Designing an antibody Fv against a Chloroflexota cyclic nucleotide-binding domain

This site on a cyclic nucleotide-binding domain-containing protein from Chloroflexota mixes greasy and charged surface. Hydrophobic side chains from a helix and nearby strands lie among many glutamates and aspartates, so an antibody must cover the former without stripping water from acids it cannot pair with. Each structure and effect reported here is computed by a model, not measured.

Target: MLITVELVMLLKTVSIFAETPEDLLAEVAGLLEEEDVAAGTPIIRKGEHGDCMYIIASGEVRVHDGEHTITYLGERDVVGEMALLDAEPRNADVTASQDSVLLKLNQEAFYELLSRHPEVTRGILKVLARRLRAMTQHAD

Starting antibody: VH: QVQLQQPGTDLVKPGASVKLSCKASGYFFSFHFIHWVKQRPGQGLEWIGNIRPLDDKINQNEKFKNKATLTVDKSSSTAYMHLSSLTSEDSAVYYCAIRYSGNNYWGQGTTLTVSS VL: DIVMTQSQKFMSTSVGDRVSVTCKASQNIGSNLAWYQQKPGQSPKALIYSASNRLSGVPDRFTGSGSGTDFTLTISDVQSEDLTEYFCEQGGFSSVTFGGGTKLEIK

Modelled complex:
Amino acid sequence: MLITVELVMLLKTVSIFAETPEDLLAEVAGLLEEEDVAAGTPIIRKGEHGDCMYIIASGEVRVHDGEHTITYLGERDVVGEMALLDAEPRNADVTASQDSVLLKLNQEAFYELLSRHPEVTRGILKVLARRLRAMTQHAD
Amino acid sequence: QVQLQQPGTDLVKPGASVKLSCKASGYFFSFHFIHWVKQRPGQGLEWIGNIRPLDDKINQNEKFKNKATLTVDKSSSTAYMHLSSLTSEDSAVYYCAIRYSGNNYWGQGTTLTVSS
Amino acid sequence: DIVMTQSQKFMSTSVGDRVSVTCKASQNIGSNLAWYQQKPGQSPKALIYSASNRLSGVPDRFTGSGSGTDFTLTISDVQSEDLTEYFCEQGGFSSVTFGGGTKLEIK
């Protein structure tokens, strides 16, 4: 797949990649798999073991628990970010509410990239440390 | 701000070809299908097809497969529709359109007149 | 192919009235339906997406409803600027179809 400036720009909006060097975002972009999903298509089912993250490149998805809508996510939003880091059961259903283009990042392929580029891992750890520090300041 | 810019008019002779343009701005050009729609005077809307710039994936109304060719230039964020073997039945307003964030955005349309 | 039918080509109404424009799909399309307004000499303007979601800047008097095969655009308290043409549209990746249109006219 040709890497485009737009794929890298989209990855820069993903919070866990905020501290990832831009040249290494091109490597991450090479792992993305395009998926076309029609409106109404289930993407994530609550309780299933998740091993991938999705970026919404175009369209809209509904995050829900059964028939109860929790929220809608659109372009540049991310679903399943934590599944890249820790494979746990999905905590909500996600269904395409509009025809959508999803960019899928598989955990296994991502970990193989991390093993070759520890700079990406350090960037992610920096983001997580910042999040933890922010939570500690509000708690005390 | 999402914008689709189209030239206002084009006048061509029967039997010729024309290349209509649609310049996009305000969104990530690669990820959204750009649709082309025909409207003859006093008539309804007729979908021609679409193209996704990321991979040049095309979906096209069978009626137009031998009439219209869809392309994109990613470096200029511009979509093109090439219409061949023009007849008076090709005289119409041609719109480009996208769906973005649940919204539909339309160009102002190009009025094509095929006349001797 | 999915055929979108607007059975009423013309409808008469008065300013202040409530009017309903209908659209029927030839097969179940869930809520994947949009409504457009088109004034003479202008490009179509989207009003409703996903059957019932009003776009930003569209007056509250425009309401979309329905799912499956039967859809309705309702205009409450009709204004003079609303006396124009309305189209439904079903759109997917592989094909898009429009209804034939319904023109609202002064009674």
């Amino acid at each position: 797949m040709l890497i485009t400036v737009e794929l890298v720009m989209l990855l820069k909006t993903v919070s866990i990649f905020a501290e990832t060097p831009e040249d290494l975002l091109a490597e991450v972009a090479g792992l993305l798999e395009e998926e076309d999903v029609a409106a109404g298509t289930p993407i994530i089912r609550k309780g299933e073991h998740g091993d991938c993250m999705y970026i919404i490149a175009s369209g809209e998805v509904r995050v829900h628990d059964g028939e109860h809508t929790i929220t809608y996510l659109g372009e540049r939003d991310v679903v399943g970010e934590m599944a890249l880091l820790d494979a746990e059961p999905r905590n909500a259903d996600v269904t395409a509410s509009q025809d959508s283009v999803l960019l899928k990042l598989n955990q296994e392929a991502f970990y193989e990239l991390l093993s070759r580029h520890p700079e990406v891992t350090r960037g992610i750890l920096k983001v997580l440390a910042r999040r933890l520090r922010a939570m500690t300041q509000h708690a005390d | 701000q999402v914008q689709l810019q189209q030239p206002g008019t084009d006048l061509v002779k029967p039997g010729a070809s024309v290349k209509l343009s649609c310049k996009a701005s305000g969104y990530f050009f690669s990820f959204h299908f750009i649709h082309w729609v025909k409207q003859r005077p006093g008539q309804g809307l007729e979908w021609i097809g679409n193209i996704r710039p990321l991979d040049d994936k095309i979906n096209q109304n069978e009626k137009f497969k031998n009439k219209a060719t869809l392309t994109v230039d990613k470096s200029s964020s511009t979509a093109y529709m090439h219409l061949s073997s023009l007849t008076s039945e090709d005289s119409a307003v041609y719109y480009c359109a996208i769906r973005y964030s649940g919204n539909n955005y339309w160009g102002q349309g190009t009025t094509l007149t095929v006349s001797s | 192919d999915i055929v979108m039918t607007q059975s009423q080509k013309f409808m008469s109404t008065s300013v202040g009235d409530r009017v309903s424009v209908t659209c029927k799909a030839s097969q179940n399309i869930g809520s994947n339906l949009a409504w457009y307004q088109q004034k003479p000499g202008q490009s179509p303007k989207a009003l409703i997406y996903s059957a019932s979601n009003r776009l930003s800047g569209v007056p509250d008097r425009f309401t979309g409803s329905g799912s499956g095969t039967d859809f309705t655009l309702t205009i409450s308290d009709v204004q003079s600027e609303d006396l124009t043409e309305y189209f439904c549209e079903q759109g997917g990746f592989s094909s898009v179809t429009f209804g034939g249109g319904t023109k609202l006219e002064i009674k």

Numbering is sequential along each chain. At the start, heavy-chain CDR-H1 lies against the target's first helix, heavy-chain R52 and K57 form salt bridges with target D36, and light-chain F93 rests on target D36 and D99 to V101. Each design is made from, and compared with, the working design, the best so far.

Design 1. What do heavy-chain F31Y and L54S do together?

Prediction: The antibody binds worse, and both mutations are dropped. F31 packs against target E6, L7, L10 and A57, and L54 against target E34, but the mutant cannot be placed reliably. Adding hydroxyls at these nonpolar positions may be costly, though neither mutation can be singled out.

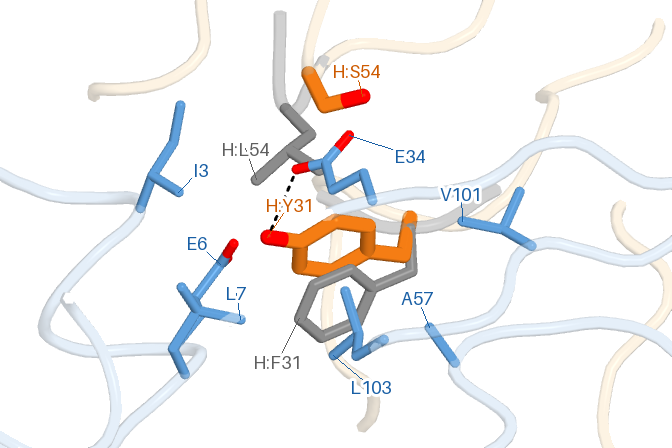
Heavy-chain F31Y and L54S near target L7, E34 and A57, with old side chains gray, new ones orange and target residues blue. Only one of the repeated predictions is pictured each time, with dashes for its possible hydrogen bonds; only those that persist from model to model count as bonds in the text.

Design 2. How does heavy-chain S30H fare with light-chain N53R?

Prediction: The pair binds far better and becomes the working design. H30 keeps the serine's hydrogen bonds to target E6 and adds packing on I3 and E6. R53, replacing an asparagine with no steady partner, forms a salt bridge with target E60 and lies against Y72. Light-chain Y49 also gains a hydrogen bond to E60. Heavy-chain K57 loses its salt bridge, while heavy-chain D55 is no longer close to the like charge of target E34. Both mutations plausibly contribute.

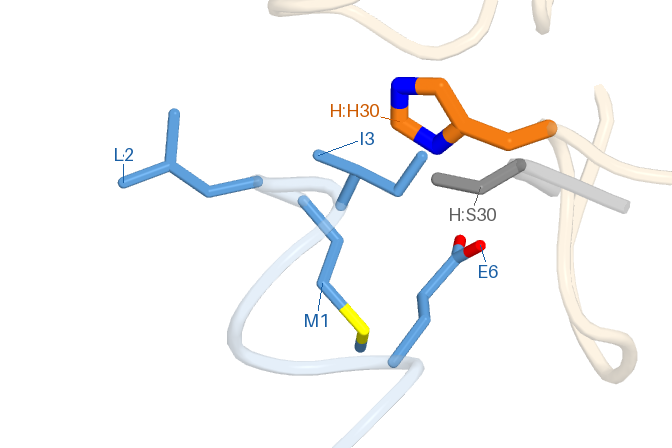
Heavy-chain S30H beside target M1, L2, I3 and E6.

Design 3. What follows from heavy-chain Y27N and light-chain F93H?

Prediction: Binding is far worse. N27 picks up target M9, which the tyrosine does not steadily touch, but neighbouring F28 loses E6 and M9, and H30 loses its backbone hydrogen bond to E6. Light-chain H93 still touches target D99 but without the backbone hydrogen bond. Either disturbance could be responsible.

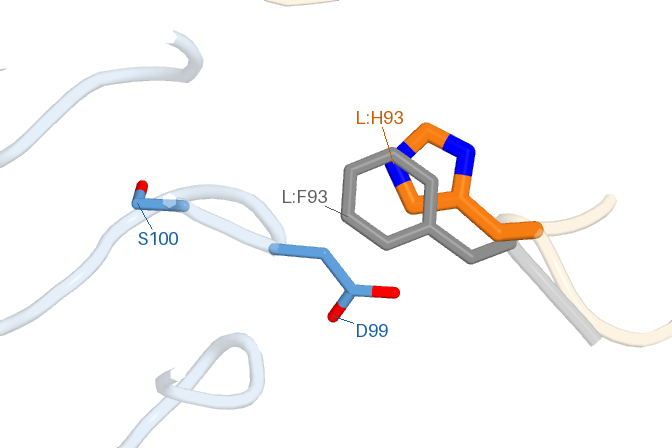
Light-chain F93H beside target D99 and S100.

Design 4. What is the effect of the light-chain framework mutation Y49L?

Prediction: This design binds far worse. Leucine cannot replace the tyrosine's hydrogen bond to target E60 and finds no steady contact, while light-chain R53 comes off target Y72. A polar group able to reach toward E60 appears useful here.

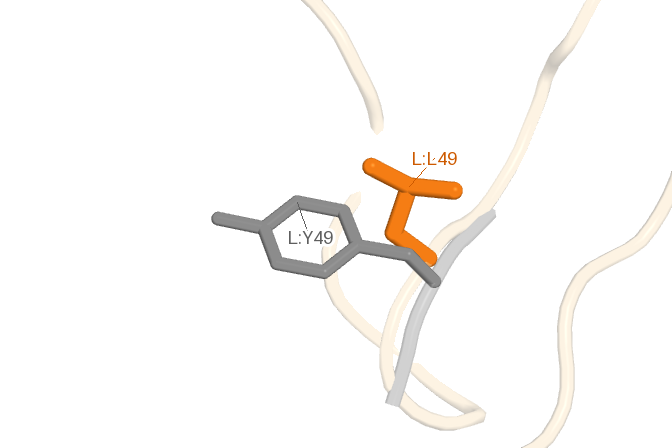
Light-chain Y49L, with the old binder laid onto the new pose and no target residue close enough to draw.

Design 5. What happens with heavy-chain F28L and light-chain R53L?

Prediction: Binding is about the same, so the working design stands. L28 keeps target E6 and L10 but gives up M9 and R76. L53 loses both the E60 salt bridge and the Y72 packing. The contacts do not explain why these losses cost so little.

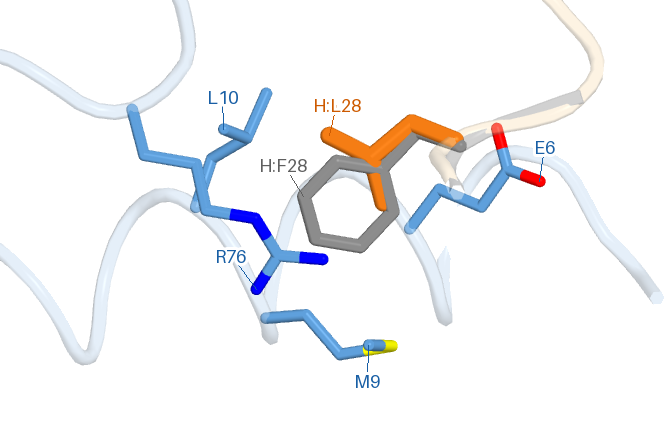
Heavy-chain F28L among target E6, M9, L10 and R76.

Design 6. How do heavy-chain F28P, R52Q and S101N combine?

Prediction: The antibody binds far worse, in a different pose. P28 has none of the phenylalanine's contacts, and neutral Q52 loses the salt bridge to target D36. The backbone hydrogen bond at heavy-chain 101 switches from target E75 to D36. With the whole antibody repositioned, the blame cannot be divided.

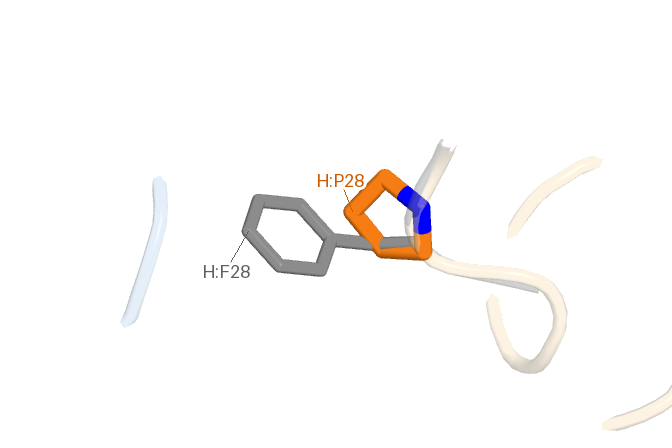
Heavy-chain F28P, with the old binder laid onto the new pose and no target residue near enough to show.

Design 7. What does light-chain F93W do?

Prediction: It binds better and is carried forward. In the working design, the phenylalanine touches only target D99. Tryptophan keeps the backbone hydrogen bond there and spreads over D36, D99, S100 and V101, while light-chain Y49 gains packing on target Q98. The broader ring probably covers this patch more fully.

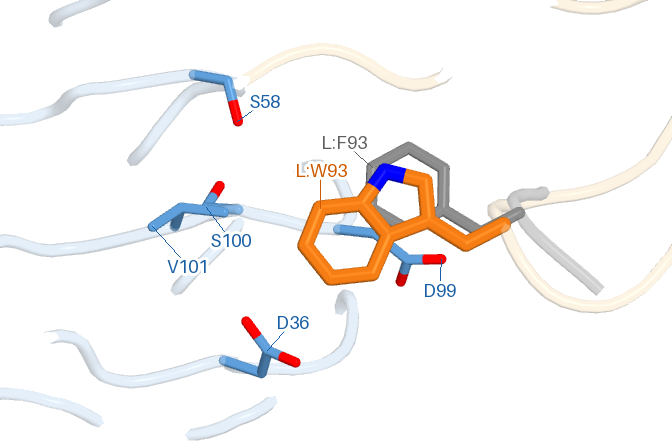
Light-chain F93W with target D36, S58, D99, S100 and V101.

Design 8. What comes of heavy-chain F29L, L54T and R99K?

Prediction: Together they bind far worse. L29 only grazes target E6, losing a backbone hydrogen bond. T54 touches target L2 instead of E34, and K99 loses the arginine's faint contact with E75. Heavy-chain Y27 gains target R76, but F28 loses L10 and R76, and F31 loses I3. A loosened hold of CDR-H1 on the helix is one likely cause.

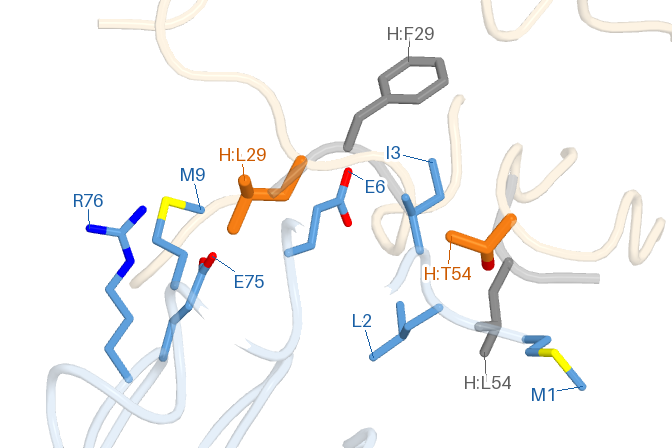
Heavy-chain L54T and F29L near target L2, I3, E6 and M9.

Design 9. What if light-chain R53N restores the original residue?

Prediction: The reversion binds worse. The salt bridge to target E60 and packing on Y72 disappear, and light-chain Y49 loses E60 and Q98. Heavy-chain D55 also comes near target D36, a like charge, alongside new heavy-chain contacts with target M1 and L103. This single mutation supports a role for arginine, although design 5 shows that its loss can be tolerated in another setting.

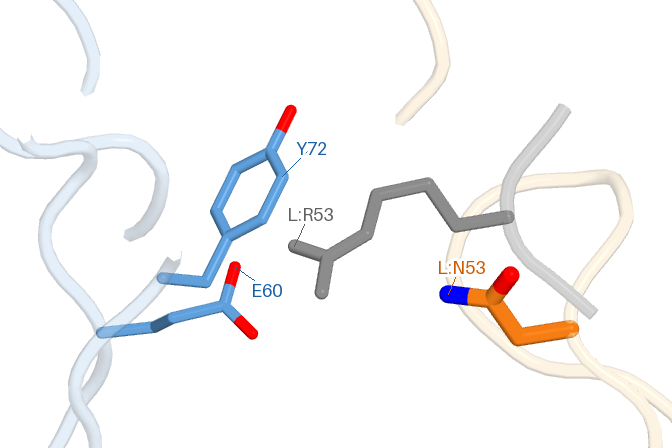
Light-chain R53N beside target E60 and Y72.

Design 10. How does light-chain Y49N fare?

Prediction: Worse binding results. Tyrosine hydrogen-bonds to target E60 and packs on E60 and Q98, whereas asparagine only brushes Q98. It is polar but probably too short, which suggests that reach matters as well as polarity.

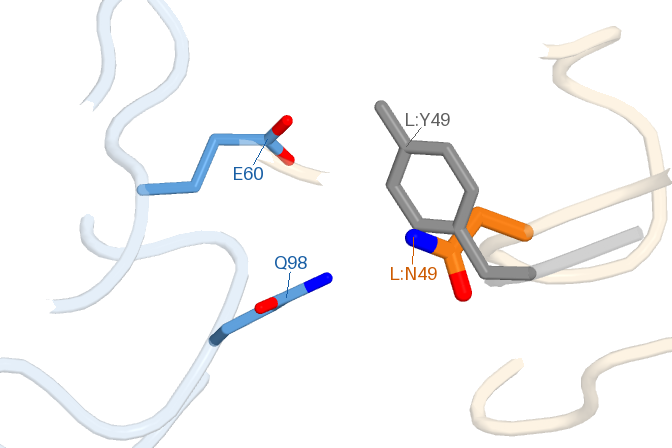
Light-chain Y49N beside target E60 and Q98.

Design 11. What does heavy-chain F28S change?

Prediction: Binding is essentially unchanged, and the mutation is not kept. Serine makes only glancing contact with target E6 and L10, leaving M9 and R76. Heavy-chain F31 gains target L103, and light-chain Y49 loses some packing. Despite its extensive contacts, the ring at heavy-chain 28 seems to contribute little overall.

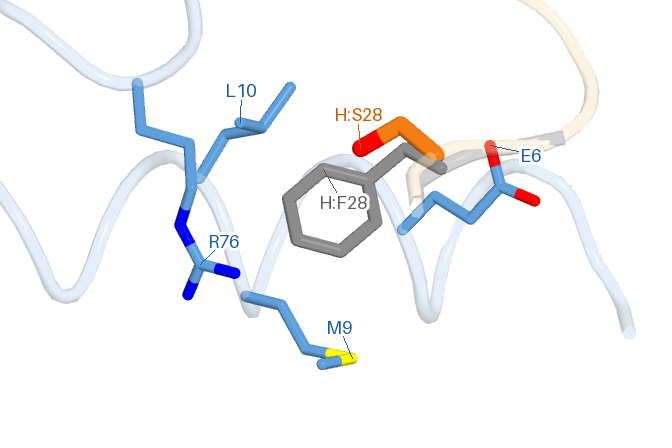
Heavy-chain F28S with target E6, M9, L10 and R76.

Design 12. What about heavy-chain F28M with G102K?

Prediction: These bind about as well as the working design, which stays. M28 retains target E6 and L10 but not M9 or R76, and heavy-chain F31 slips off L10. K102 offers a positive charge where glycine has no steady contact, but it merely skims target E60 and forms no salt bridge.

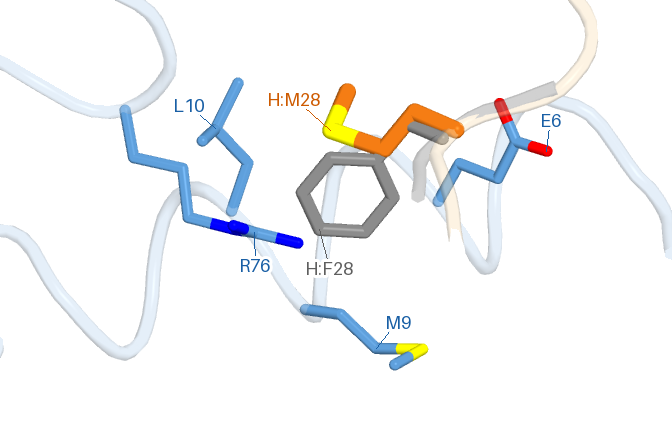
Heavy-chain F28M near target E6, M9, L10 and R76.

Design 13. What is the result of heavy-chain H32S and light-chain W93H?

Prediction: This pair binds worse. H32 packs on target S58 and E75 and hydrogen-bonds to E75, while serine hardly reaches S58. H93 holds target D99 but uncovers D36, S100 and V101. Both smaller side chains give up contact, which a new hydrogen bond from heavy-chain Y100 to target R76 apparently cannot offset.

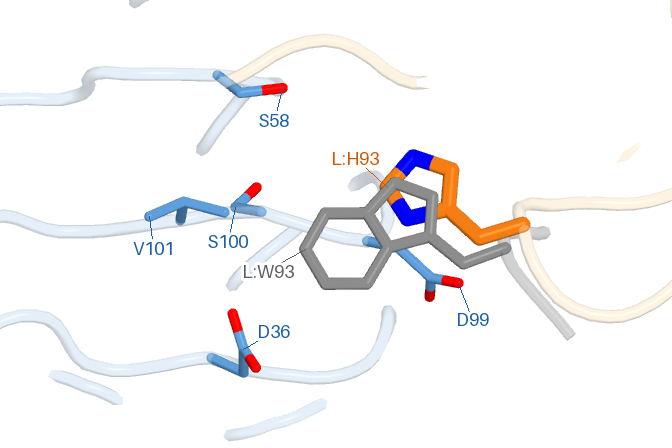
Light-chain W93H with target D36, D99, S100 and V101.

Design 14. How do heavy-chain L54V and light-chain Y49F behave together?

Prediction: They bind far worse, and the model finds no dependable pose. Valine shortens the side chain that rests on target E34, and phenylalanine lacks the hydroxyl that bonds to target E60. The missing hydroxyl would fit designs 4 and 10, but its effect is not isolated.

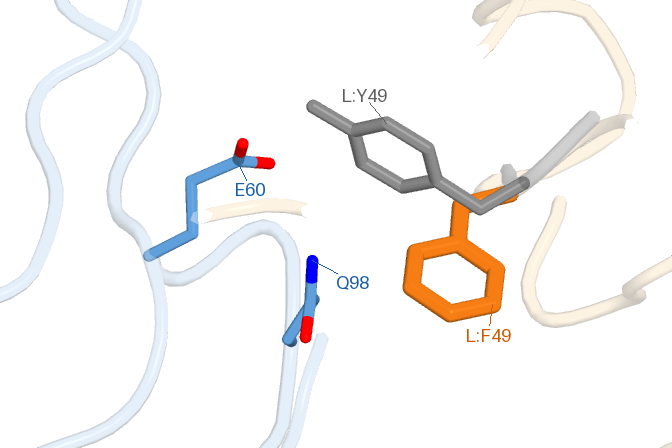
Light-chain Y49F near target E60 and Q98.

Design 15. What do heavy-chain H30N and light-chain Y49N and W93F produce?

Prediction: Binding is far worse, again with an uncertain placement. The original residues contact target I3 and E6, E60 and Q98, and the patch around D99, respectively. Designs 7 and 10 already favor tryptophan and tyrosine over these light-chain replacements, so the cost of H30N is unknown.

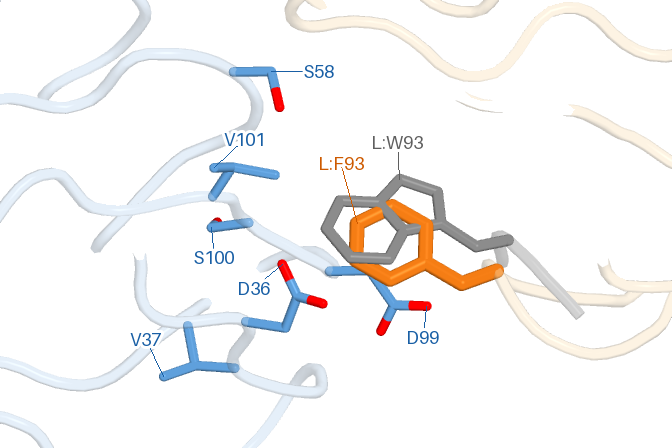
Light-chain W93F near target D36, D99, S100 and V101.

Design 16. What happens when heavy-chain F28L is paired with R99L?

Prediction: The antibody binds better, and both mutations enter the working design. L28 keeps target E6, L10 and R76, leaves M9, and adds A57 and E75, including a backbone hydrogen bond to E75. L99 has no steady contact, where arginine had only a faint one with E75. Heavy-chain F31 trades target L10 for L103. Leucine 28 does not sit this way in design 5, so removing the arginine may help it settle, though the backgrounds also differ.

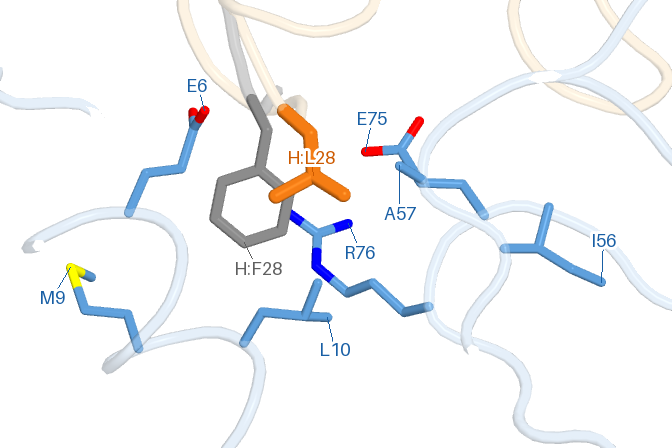
Heavy-chain F28L among target E6, L10, A57, E75 and R76.

Design 17. What is the effect of heavy-chain Y100N and G102R with light-chain Y49R?

Prediction: This combination binds better and is kept. R102, replacing an unengaged glycine, packs on target G74 and forms a salt bridge with D77. N100 lightly touches target G59 and Q98, where tyrosine has no steady partner. Light-chain R49 gives up the hydrogen bond to E60 and just grazes E60 and Q98, although it remains long and polar and brings positive charge near the acid. The new salt bridge is the most evident gain, but no mutation is tested alone.

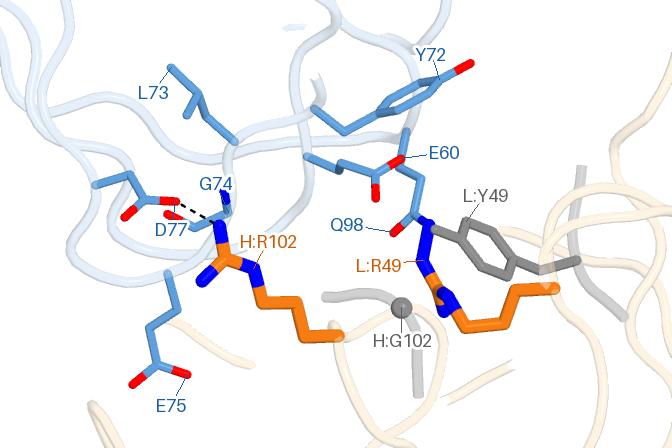
Heavy-chain G102R and light-chain Y49R with target E60, G74, D77 and Q98.

Design 17 is the best overall and is predicted to bind far better than the start, with a confidently modelled interface. It carries heavy-chain F28L, S30H, R99L, Y100N and G102R, and light-chain Y49R, N53R and F93W.

Final antibody: VH: QVQLQQPGTDLVKPGASVKLSCKASGYLFHFHFIHWVKQRPGQGLEWIGNIRPLDDKINQNEKFKNKATLTVDKSSSTAYMHLSSLTSEDSAVYYCAILNSRNNYWGQGTTLTVSS VL: DIVMTQSQKFMSTSVGDRVSVTCKASQNIGSNLAWYQQKPGQSPKALIRSASRRLSGVPDRFTGSGSGTDFTLTISDVQSEDLTEYFCEQGGWSSVTFGGGTKLEIK

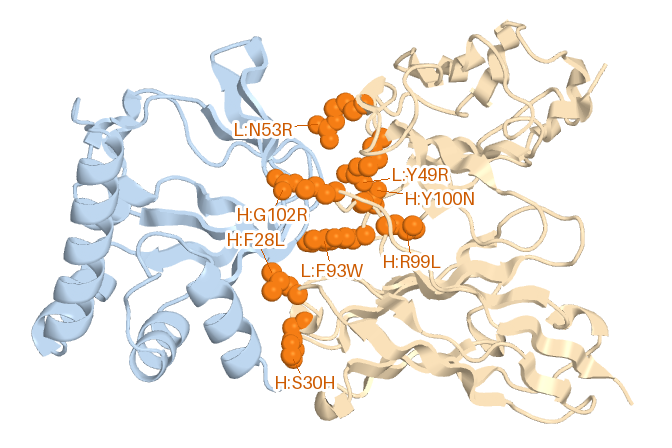
The final complex, with the target pale blue, the binder pale orange and side chains that differ from the start as orange spheres.

The predictions favor a binder that holds the target's helix and neighbouring strands with CDR-H1. Heavy-chain F31 covers the hydrophobic patch of target I3, L7, A57 and L103, while histidines at heavy-chain 30 and 32 combine packing with hydrogen bonds to target E6 and E75. Heavy-chain 28 tolerates several side chains, with leucine kept alongside leucine at 99. Light-chain 93 prefers a broad tryptophan ring over target D36 and D99 to V101.

Around this packing, the predictions favor arginines that reach the target's acids: heavy-chain R52 to D36, heavy-chain R102 to D77 and light-chain R53 to E60. Light-chain 49 appears to need a long polar side chain, either tyrosine or, in the final combination, arginine. Leucine and asparagine are to be avoided there, as is a ring smaller than tryptophan at light-chain 93. Replacing heavy-chain F29, F31, H32, R52 or L54, or putting proline at heavy-chain 28, is also predicted to weaken binding, but that evidence comes only from combined mutations.